# Design review: a minibinder for RNA polymerase subunit sigma-70

The starting design is a 75-residue minibinder that lays its second and third helices across a mostly helical face of RNA polymerase subunit sigma-70 from Intrasporangiaceae, possibly a single domain of that protein. All structures and binding effects described here are computed, not measured.

Target sequence: MDEDEAAFAEFVTHEWSRLVRVGYLLTGDVGRAEDLVQQALVKVHRHWSRVSREGSPYAYTRAAVSNESSSWWRRRRVPEDLGEVPSVTDSGKADAYAVVDSRDELVRVLSTLPPRMRAVIVLRFYEDLSESETAKALGMSVGSVKSQTSRGLGRLRLAMTGPAVPASSLQTNGA

Starting design: MSEFLEELEKEGKEELKKYDGSPDFEQYSDLISELWKKFFKYASDNGFDFSDFPFLFLAFARARRALLRAFRRRR

Predicted complex (target, then binder):
């Protein structure tokens, strides 16, 4: 195995869980998180020589996961099944359909945020990026990152302070 | 490759059974990281090179998704 092969394999092996956790916080679903990370890894592989010499493969992959999660939410928002905007919700709220993992209160609360706001919060506070680093990763202005951070923290405080008040009473992520 | 992936899937399912009660997200994700390690070792031992990795990822994803289904059923 040449050095690029060995270094890439080691990167994937060591960073998989951490990257999937980021994707999980962004999507609320382990399967979607794994798929996003795998898609991002294909991109990192394509640019491996440059990314590994000039920067951080982890940071590059994380940015790809974060940006792709926003696109994923846009595609997801258009229902393939019935054409009606939210066709369904039937009774069967079985855990197999659950978008939000009820065992992880943080994921449940994060899922109440619009996708870009959620990405800002996850990068700023779970990944501990500065406002500037977050702006670069997400292709946003620093002012937008500041605004989304302030609004996102406000929504999270409301959702966490009133556990008897369902997070569903907050504004949903309709788009 | 097909036989290896089947054995990898079988091994992963046996590891999921070893957790007392239902495995959590971190235990599942760490298991998948260990399977990546075995997968890359197999690829190296069998002469796959860096240009093969995008297609190898598709092959690995089959075993990974079967384990995800097993993980969800145990939750």
């Amino acid at each position: 195995m040449d050095e690029d092969e060995a270094a890439f394999a080691e990167f994937v092996t060591h960073e998989w869980s951490r990257l999937v956790r980021v994707g999980y916080l962004l999507t609320g679903d382990v399967g979607r998180a794994e798929d996003l990370v795998q898609q991002a890894l294909v991109k990192v592989h394509r640019h491996w020589s440059r990314v590994s010499r000039e920067g951080s493969p982890y940071a590059y992959t994380r940015a790809a996961v974060s940006n792709e999660s926003s696109s994923w939410w846009r595609r997801r928002r258009v229902p393939e099944d019935l054409g009606e905007v939210p066709s369904v919700t039937d009774s069967g709220k079985a855990d197999a359909y659950a978008v939000v993992d009820s065992r992880d209160e943080l994921v449940r609360v994060l899922s109440t945020l619009p996708p870009r706001m959620r990405a800002v919060i996850v990068l700023r506070f779970y990944e501990d990026l500065s406002e500037s680093e977050t702006a670069k990763a997400l292709g946003m202005s620093v002012g937008s990152v500041k605004s989304q951070t302030s609004r996102g923290l406000g929504r999270l405080r409301l959702a966490m302070t009133g556990p008897a008040v369902p997070a569903s009473s907050l504004q949903t992520n309709g788009a | 490759m097909s036989e290896f992936l089947e054995e990898l899937e079988k091994e992963g399912k046996e590891e999921l059974k070893k957790y007392d009660g239902s495995p959590d997200f971190e235990q599942y994700s760490d298991l998948i990281s260990e399977l990546w390690k075995k997968f890359f070792k197999y690829a190296s031992d069998n002469g796959f090179d860096f240009s093969d990795f995008p297609f190898l990822f598709l092959a690995f994803a089959r075993a990974r998704r079967a384990l995800l289904r097993a993980f969800r059923r145990r939750r």

On helix 2, binder Phe25, Tyr28, Ile32, Trp36 and Phe40 cover a largely nonpolar strip that includes target Val12, Trp16, Val20 and Val30. On helix 3, binder Phe50, Phe53 and Phe57 gather around target Phe8. Farther along, binder Arg64, Arg65, Arg72 and Arg75 pair with the target's acidic side chains.

## p.Ile32Gln

Binder Ile32, in helix 2, rests against target Trp16. With glutamine there, the modelled interaction gets much weaker, and no reliable pose emerges. A polar amide is probably a poor partner for this part of the indole ring.

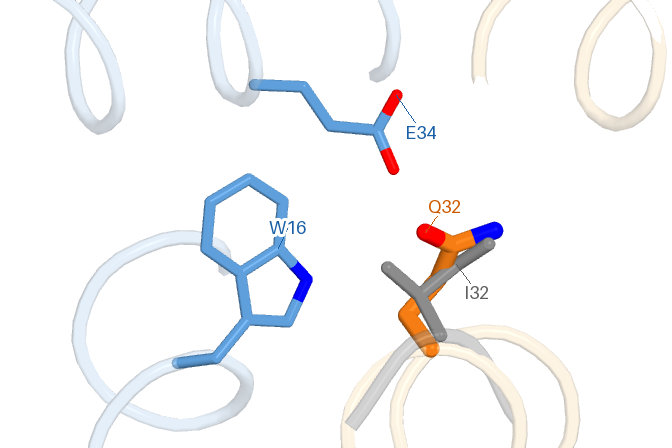
p.Ile32Gln overlaid on the earlier pose, with the old side chain gray, the new one orange, and target Trp16 and Glu34 blue. Only one of the repeated predictions is pictured each time, with dashes for its possible hydrogen bonds; a bond that most other predictions lack is treated as absent in the text.

## p.Ser44Arg

Binder Ser44, in helix 2, has no lasting contact with the target. Arginine is expected to enhance affinity, and this becomes the working design. Arg44 lies against target Glu5 and forms a salt bridge with it, apparently supplying the reach and charge that serine lacks.

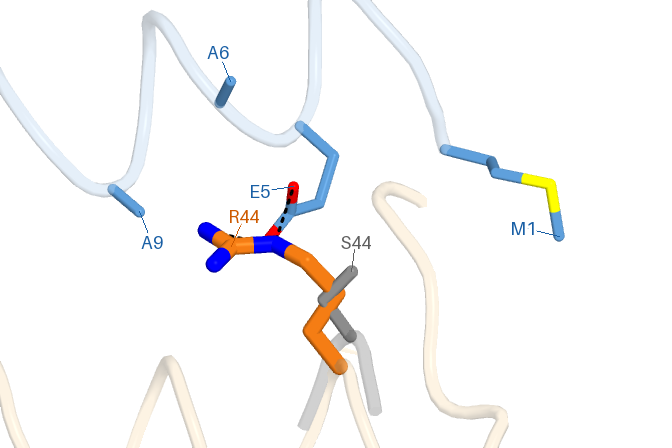
p.Ser44Arg with target Glu5, Ala6 and Ala9.

## p.Ser33Thr + p.Phe50Thr

Binder Ser33 hydrogen-bonds to target Ser17, while binder Phe50 nestles among target Asp4, Glu5, Phe8, His45 and Trp48. Together, the mutations are expected to reduce affinity sharply.

Thr33 keeps the hydrogen bond and adds contact with target Thr13. Thr50 retains Glu5 and His45 but loses Asp4, Phe8 and Trp48, and the binder's Arg44 salt bridge disappears. Lost aromatic packing is a plausible cause, though neither mutation is tested alone.

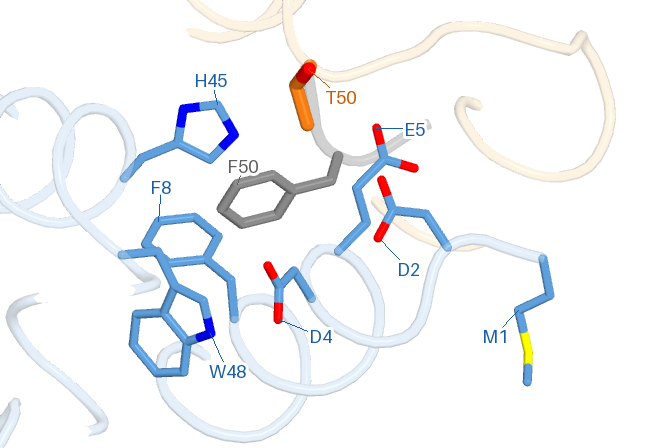
p.Phe50Thr with target Glu5, Phe8, His45 and Trp48.

## p.Glu26Arg + p.Phe53Glu

Binder Glu26 forms a salt bridge with target Arg21, and binder Phe53 touches target Glu5, Phe8, Ala9 and His45. The modelled interaction gets far weaker. Neither new residue holds a steady contact. Each brings a like charge toward a former partner, Arg21 or Glu5, and an aromatic ring is also lost, so either mutation could be responsible.

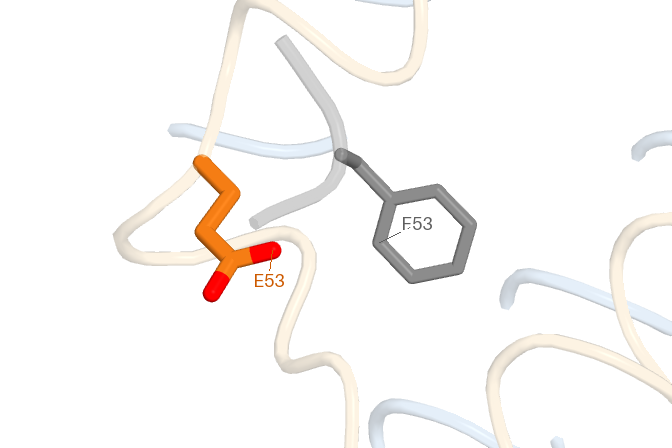
p.Phe53Glu, with the earlier binder overlaid on the new pose and no target residue near enough to draw.

## p.Phe50His

Histidine replaces binder Phe50, whose neighbours include target Phe8, His45 and Trp48. This is expected to reduce affinity. His50 hydrogen-bonds to target Glu5 and His45 but no longer lies against Phe8 or Trp48, and the binder's Arg44 salt bridge is lost. Polar bonds seem an inadequate substitute for hydrophobic packing here.

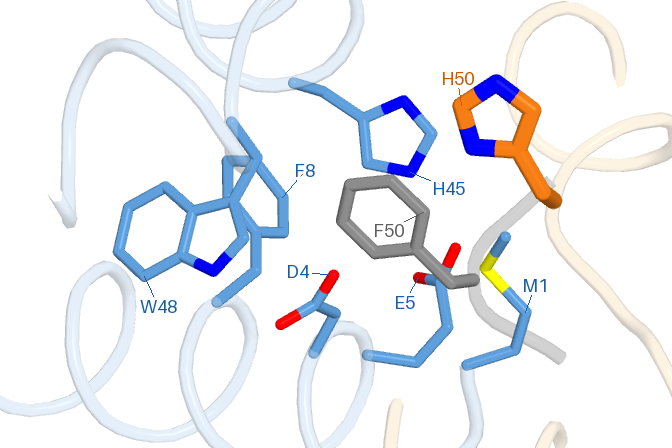
p.Phe50His among target Glu5, Phe8, His45 and Trp48.

## p.Tyr28Gly + p.Ser33Leu

Binder Tyr28 leans on target Val30 and Glu34, hydrogen-bonding to the latter, and binder Ser33 bonds to target Ser17. The modelled interaction weakens greatly, leaving no dependable pose. Glycine removes a ring and may loosen helix 2, while leucine puts bulk in place of a hydroxyl. Their effects cannot be separated.

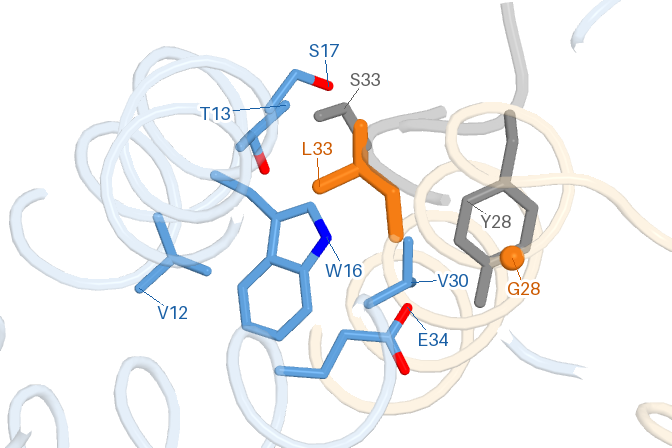
p.Tyr28Gly + p.Ser33Leu with target Trp16, Ser17, Val30 and Glu34.

## p.Ser29Thr + p.Asp49Gly

Binder Ser29 touches target Ser17 and shares a backbone hydrogen bond with it. Binder Asp49, in a loop, only grazes target Met1 and Glu5. The modelled interaction gets stronger, and both mutations join Arg44 in the working design.

Thr29 adds hydrogen bonding to Ser17 and reaches target Val20, while Gly49 still just brushes Glu5. Threonine's methyl group may improve packing, and glycine may ease the turn or relieve repulsion near Glu5. The credit belongs to the pair.

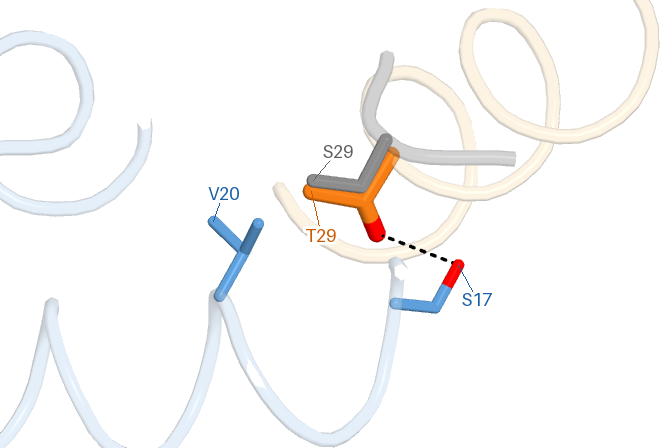
p.Ser29Thr beside target Ser17 and Val20.

## p.Gly21Ser + p.Glu34Asp

Neither binder Gly21, in a loop, nor binder Glu34, in helix 2, steadily touches the target. Mutating both is expected to reduce affinity. The new residues also stay off the interface, but binder Phe53 and Phe57 lose some packing. The contacts offer no direct cause, although altered backbone preferences could contribute.

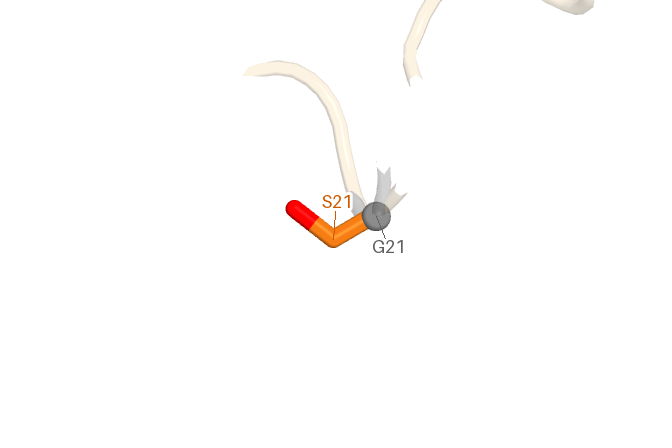
p.Gly21Ser, with the earlier binder superimposed on the new pose and no target residue within drawing range.

## p.Ser51Gly

Binder Ser51, in helix 3, skims target His45. Glycine leaves the modelled interaction about as strong as before and is not adopted. It skims His45 too, suggesting that the serine hydroxyl contributes little.

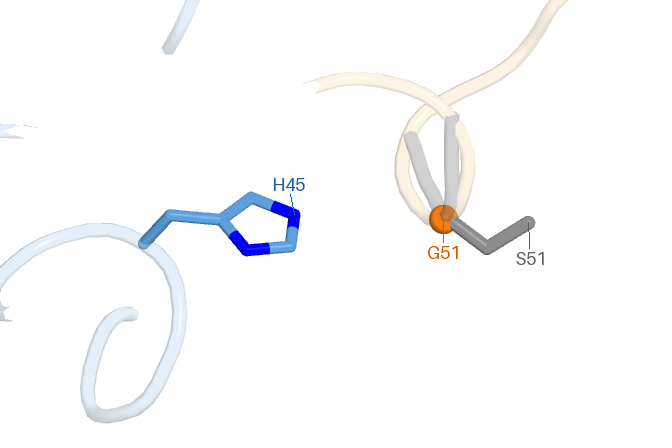
p.Ser51Gly near target His45.

## p.Asp24Glu

Binder Asp24 sits in a loop without a regular target partner. Lengthening it to glutamate is expected to reduce affinity greatly. Glu24 finds no partner either, while distant binder Arg44 loses target Glu5 and binder Phe53 loses target Ala9. Local contacts do not explain so large an effect; aspartate may help shape the loop leading into helix 2.

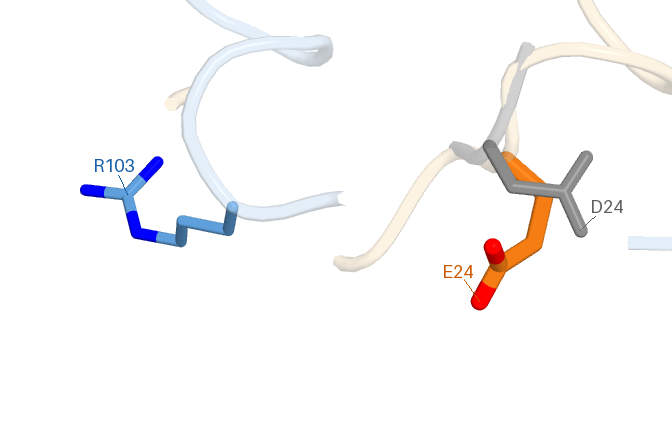
p.Asp24Glu with target Arg103.

## p.Arg64Trp

Binder Arg64, in helix 3, lies against target Trp16, forms salt bridges with target Glu34 and Asp35, and hydrogen-bonds to target Gln38. Tryptophan makes the modelled interaction much weaker, with no trustworthy pose. Its broad, rigid ring probably fits badly in this largely polar site.

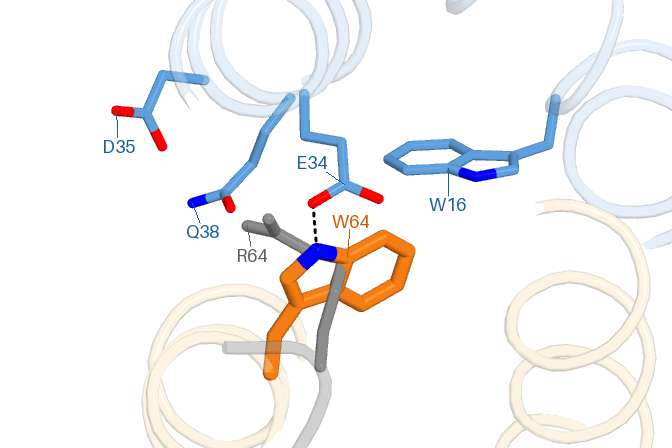
p.Arg64Trp with target Trp16, Glu34, Asp35 and Gln38.

## p.Leu68Asn

Binder Leu68, a helical turn farther on, rests on target Val30. Asparagine is expected to leave affinity essentially unchanged, and the working design keeps leucine. Asn68 makes only glancing contact with target Val30, Gly31 and Glu34, so close packing here appears dispensable.

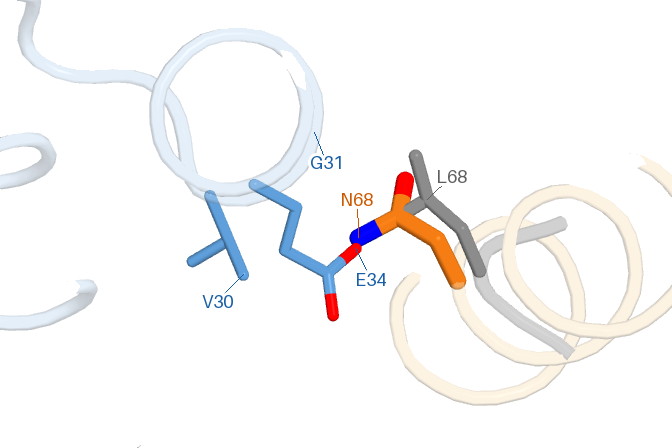
p.Leu68Asn near target Val30, Gly31 and Glu34.

## p.Ser51Asn

Asparagine replaces binder Ser51, at the fringe of target His45. The modelled interaction holds roughly steady, and serine stays. Asn51 only brushes target Met1 and His45, consistent with a peripheral position.

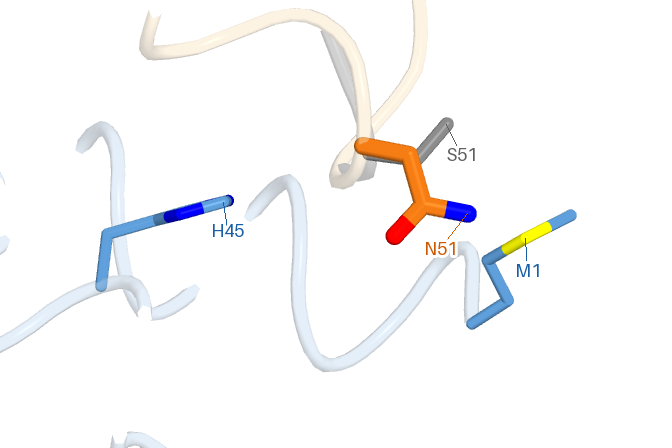
p.Ser51Asn with target Met1 and His45.

## p.Arg64His

Histidine takes the place of binder Arg64 among target Trp16, Glu34, Asp35 and Gln38. Predicted affinity is about the same, and arginine is retained. His64 still lies against Trp16 and Glu34 and hydrogen-bonds to Glu34, although the salt bridges from binder positions 64 and 65 vanish. Fit and hydrogen bonding may therefore matter more here than charge.

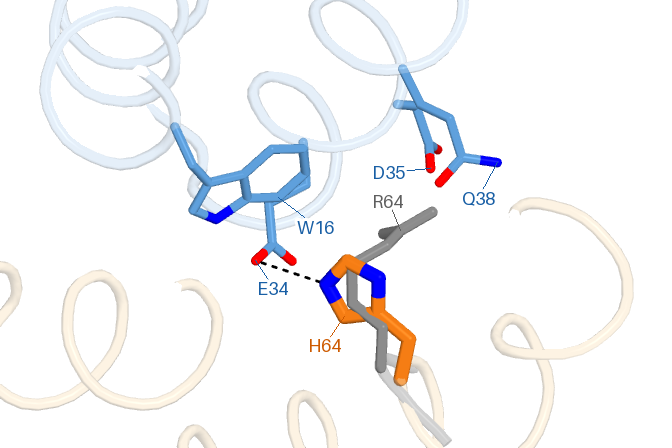
p.Arg64His among target Trp16, Glu34, Asp35 and Gln38.

## p.Ile32Gly + p.Phe53Val

Binder Ile32 contacts target Trp16, and binder Phe53 spans target Glu5, Phe8, Ala9 and His45. Shrinking both makes the modelled interaction weaker. Gly32 hardly reaches Trp16, and Val53 keeps only Phe8 and His45. Reduced nonpolar coverage at either site could explain this, perhaps cushioned by new contact between binder Phe60 and target Trp16.

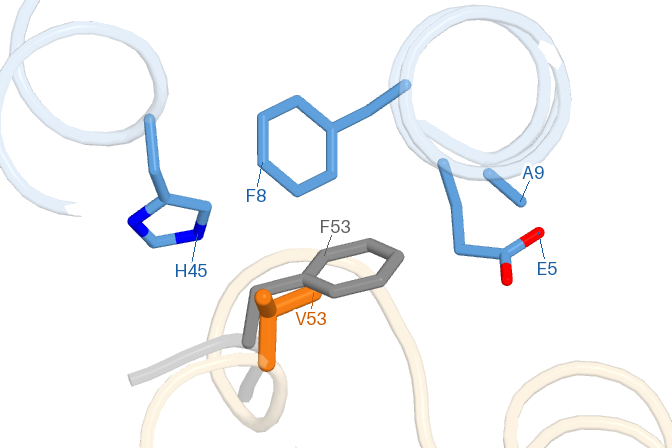
p.Phe53Val with target Glu5, Phe8, Ala9 and His45.

## p.Pro54Ser

Binder Pro54, early in helix 3, sits against target His45. Serine is expected to reduce affinity. Ser54 has no stable contact, and binder Arg44 and Phe53 both lose target Glu5. Proline's ring may provide a packing surface while also setting the local helix geometry.

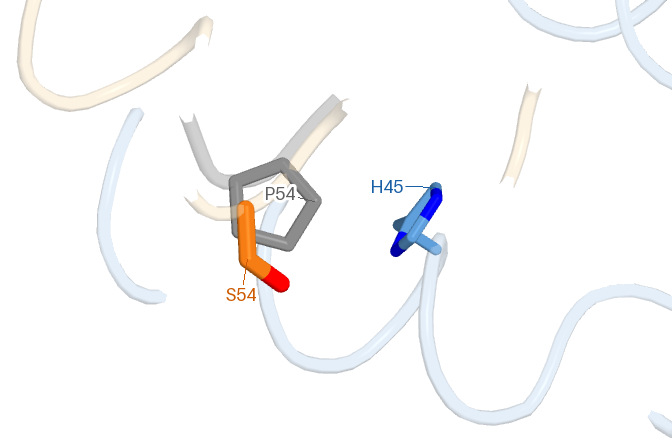
p.Pro54Ser beside target His45.

## p.Ser33Ile + p.Phe53Gly

Binder Ser33 bonds to target Ser17, and binder Phe53 covers the patch around target Phe8 and His45. With both mutated, the modelled interaction gets far weaker and no credible pose is found. The missing hydroxyl, the missing ring or a more flexible helix 3 could each contribute.

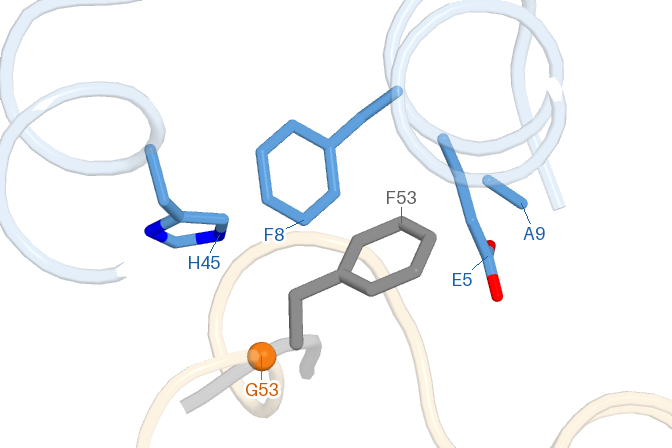
p.Phe53Gly with target Glu5, Phe8, Ala9 and His45.

## The final design: p.Ser29Thr + p.Ser44Arg + p.Asp49Gly

The best design overall carries these three mutations. Its modelled interaction is much stronger than that of the starting design, and its interface is predicted with confidence.

Final design: MSEFLEELEKEGKEELKKYDGSPDFEQYTDLISELWKKFFKYARDNGFGFSDFPFLFLAFARARRALLRAFRRRR

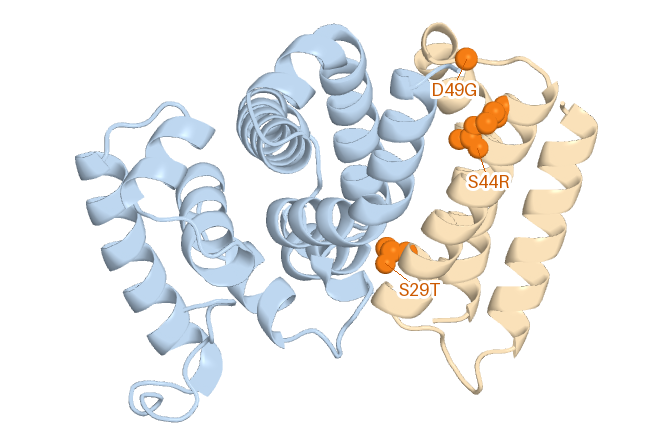
The final complex, with the target pale blue, the binder pale orange, and the side changes from p.Ser29Thr + p.Ser44Arg + p.Asp49Gly as orange spheres.

## What this target wants from a binder

The predictions favor hydrophobic rings around target Phe8 and His45. Binder Phe50 and Pro54 have direct support from single mutations, whereas Phe53 is only changed alongside other residues. Target Trp16 appears to prefer a nonpolar neighbour such as binder Ile32. Binder Phe25, Trp36, Phe40 and Phe57 complete the modelled hydrophobic face but remain untested.

Around that face, the predictions favor arginine at binder position 44 to meet target Glu5, and binder Thr29 together with Gly49. Small hydroxyl side chains at positions 29 and 33 plausibly suit target Ser17. Binder position 64 accepts arginine or histidine, both able to touch target Trp16 and bond to target Glu34, while binder positions 51 and 68 tolerate the substitutions tried.

In the binder, the predictions argue against polar replacements at positions 32, 50 and 54, and against tryptophan at 64. They also favor leaving Asp24 and the Gly21 and Glu34 pair alone, since even conservative mutations without direct target contact can reduce predicted affinity.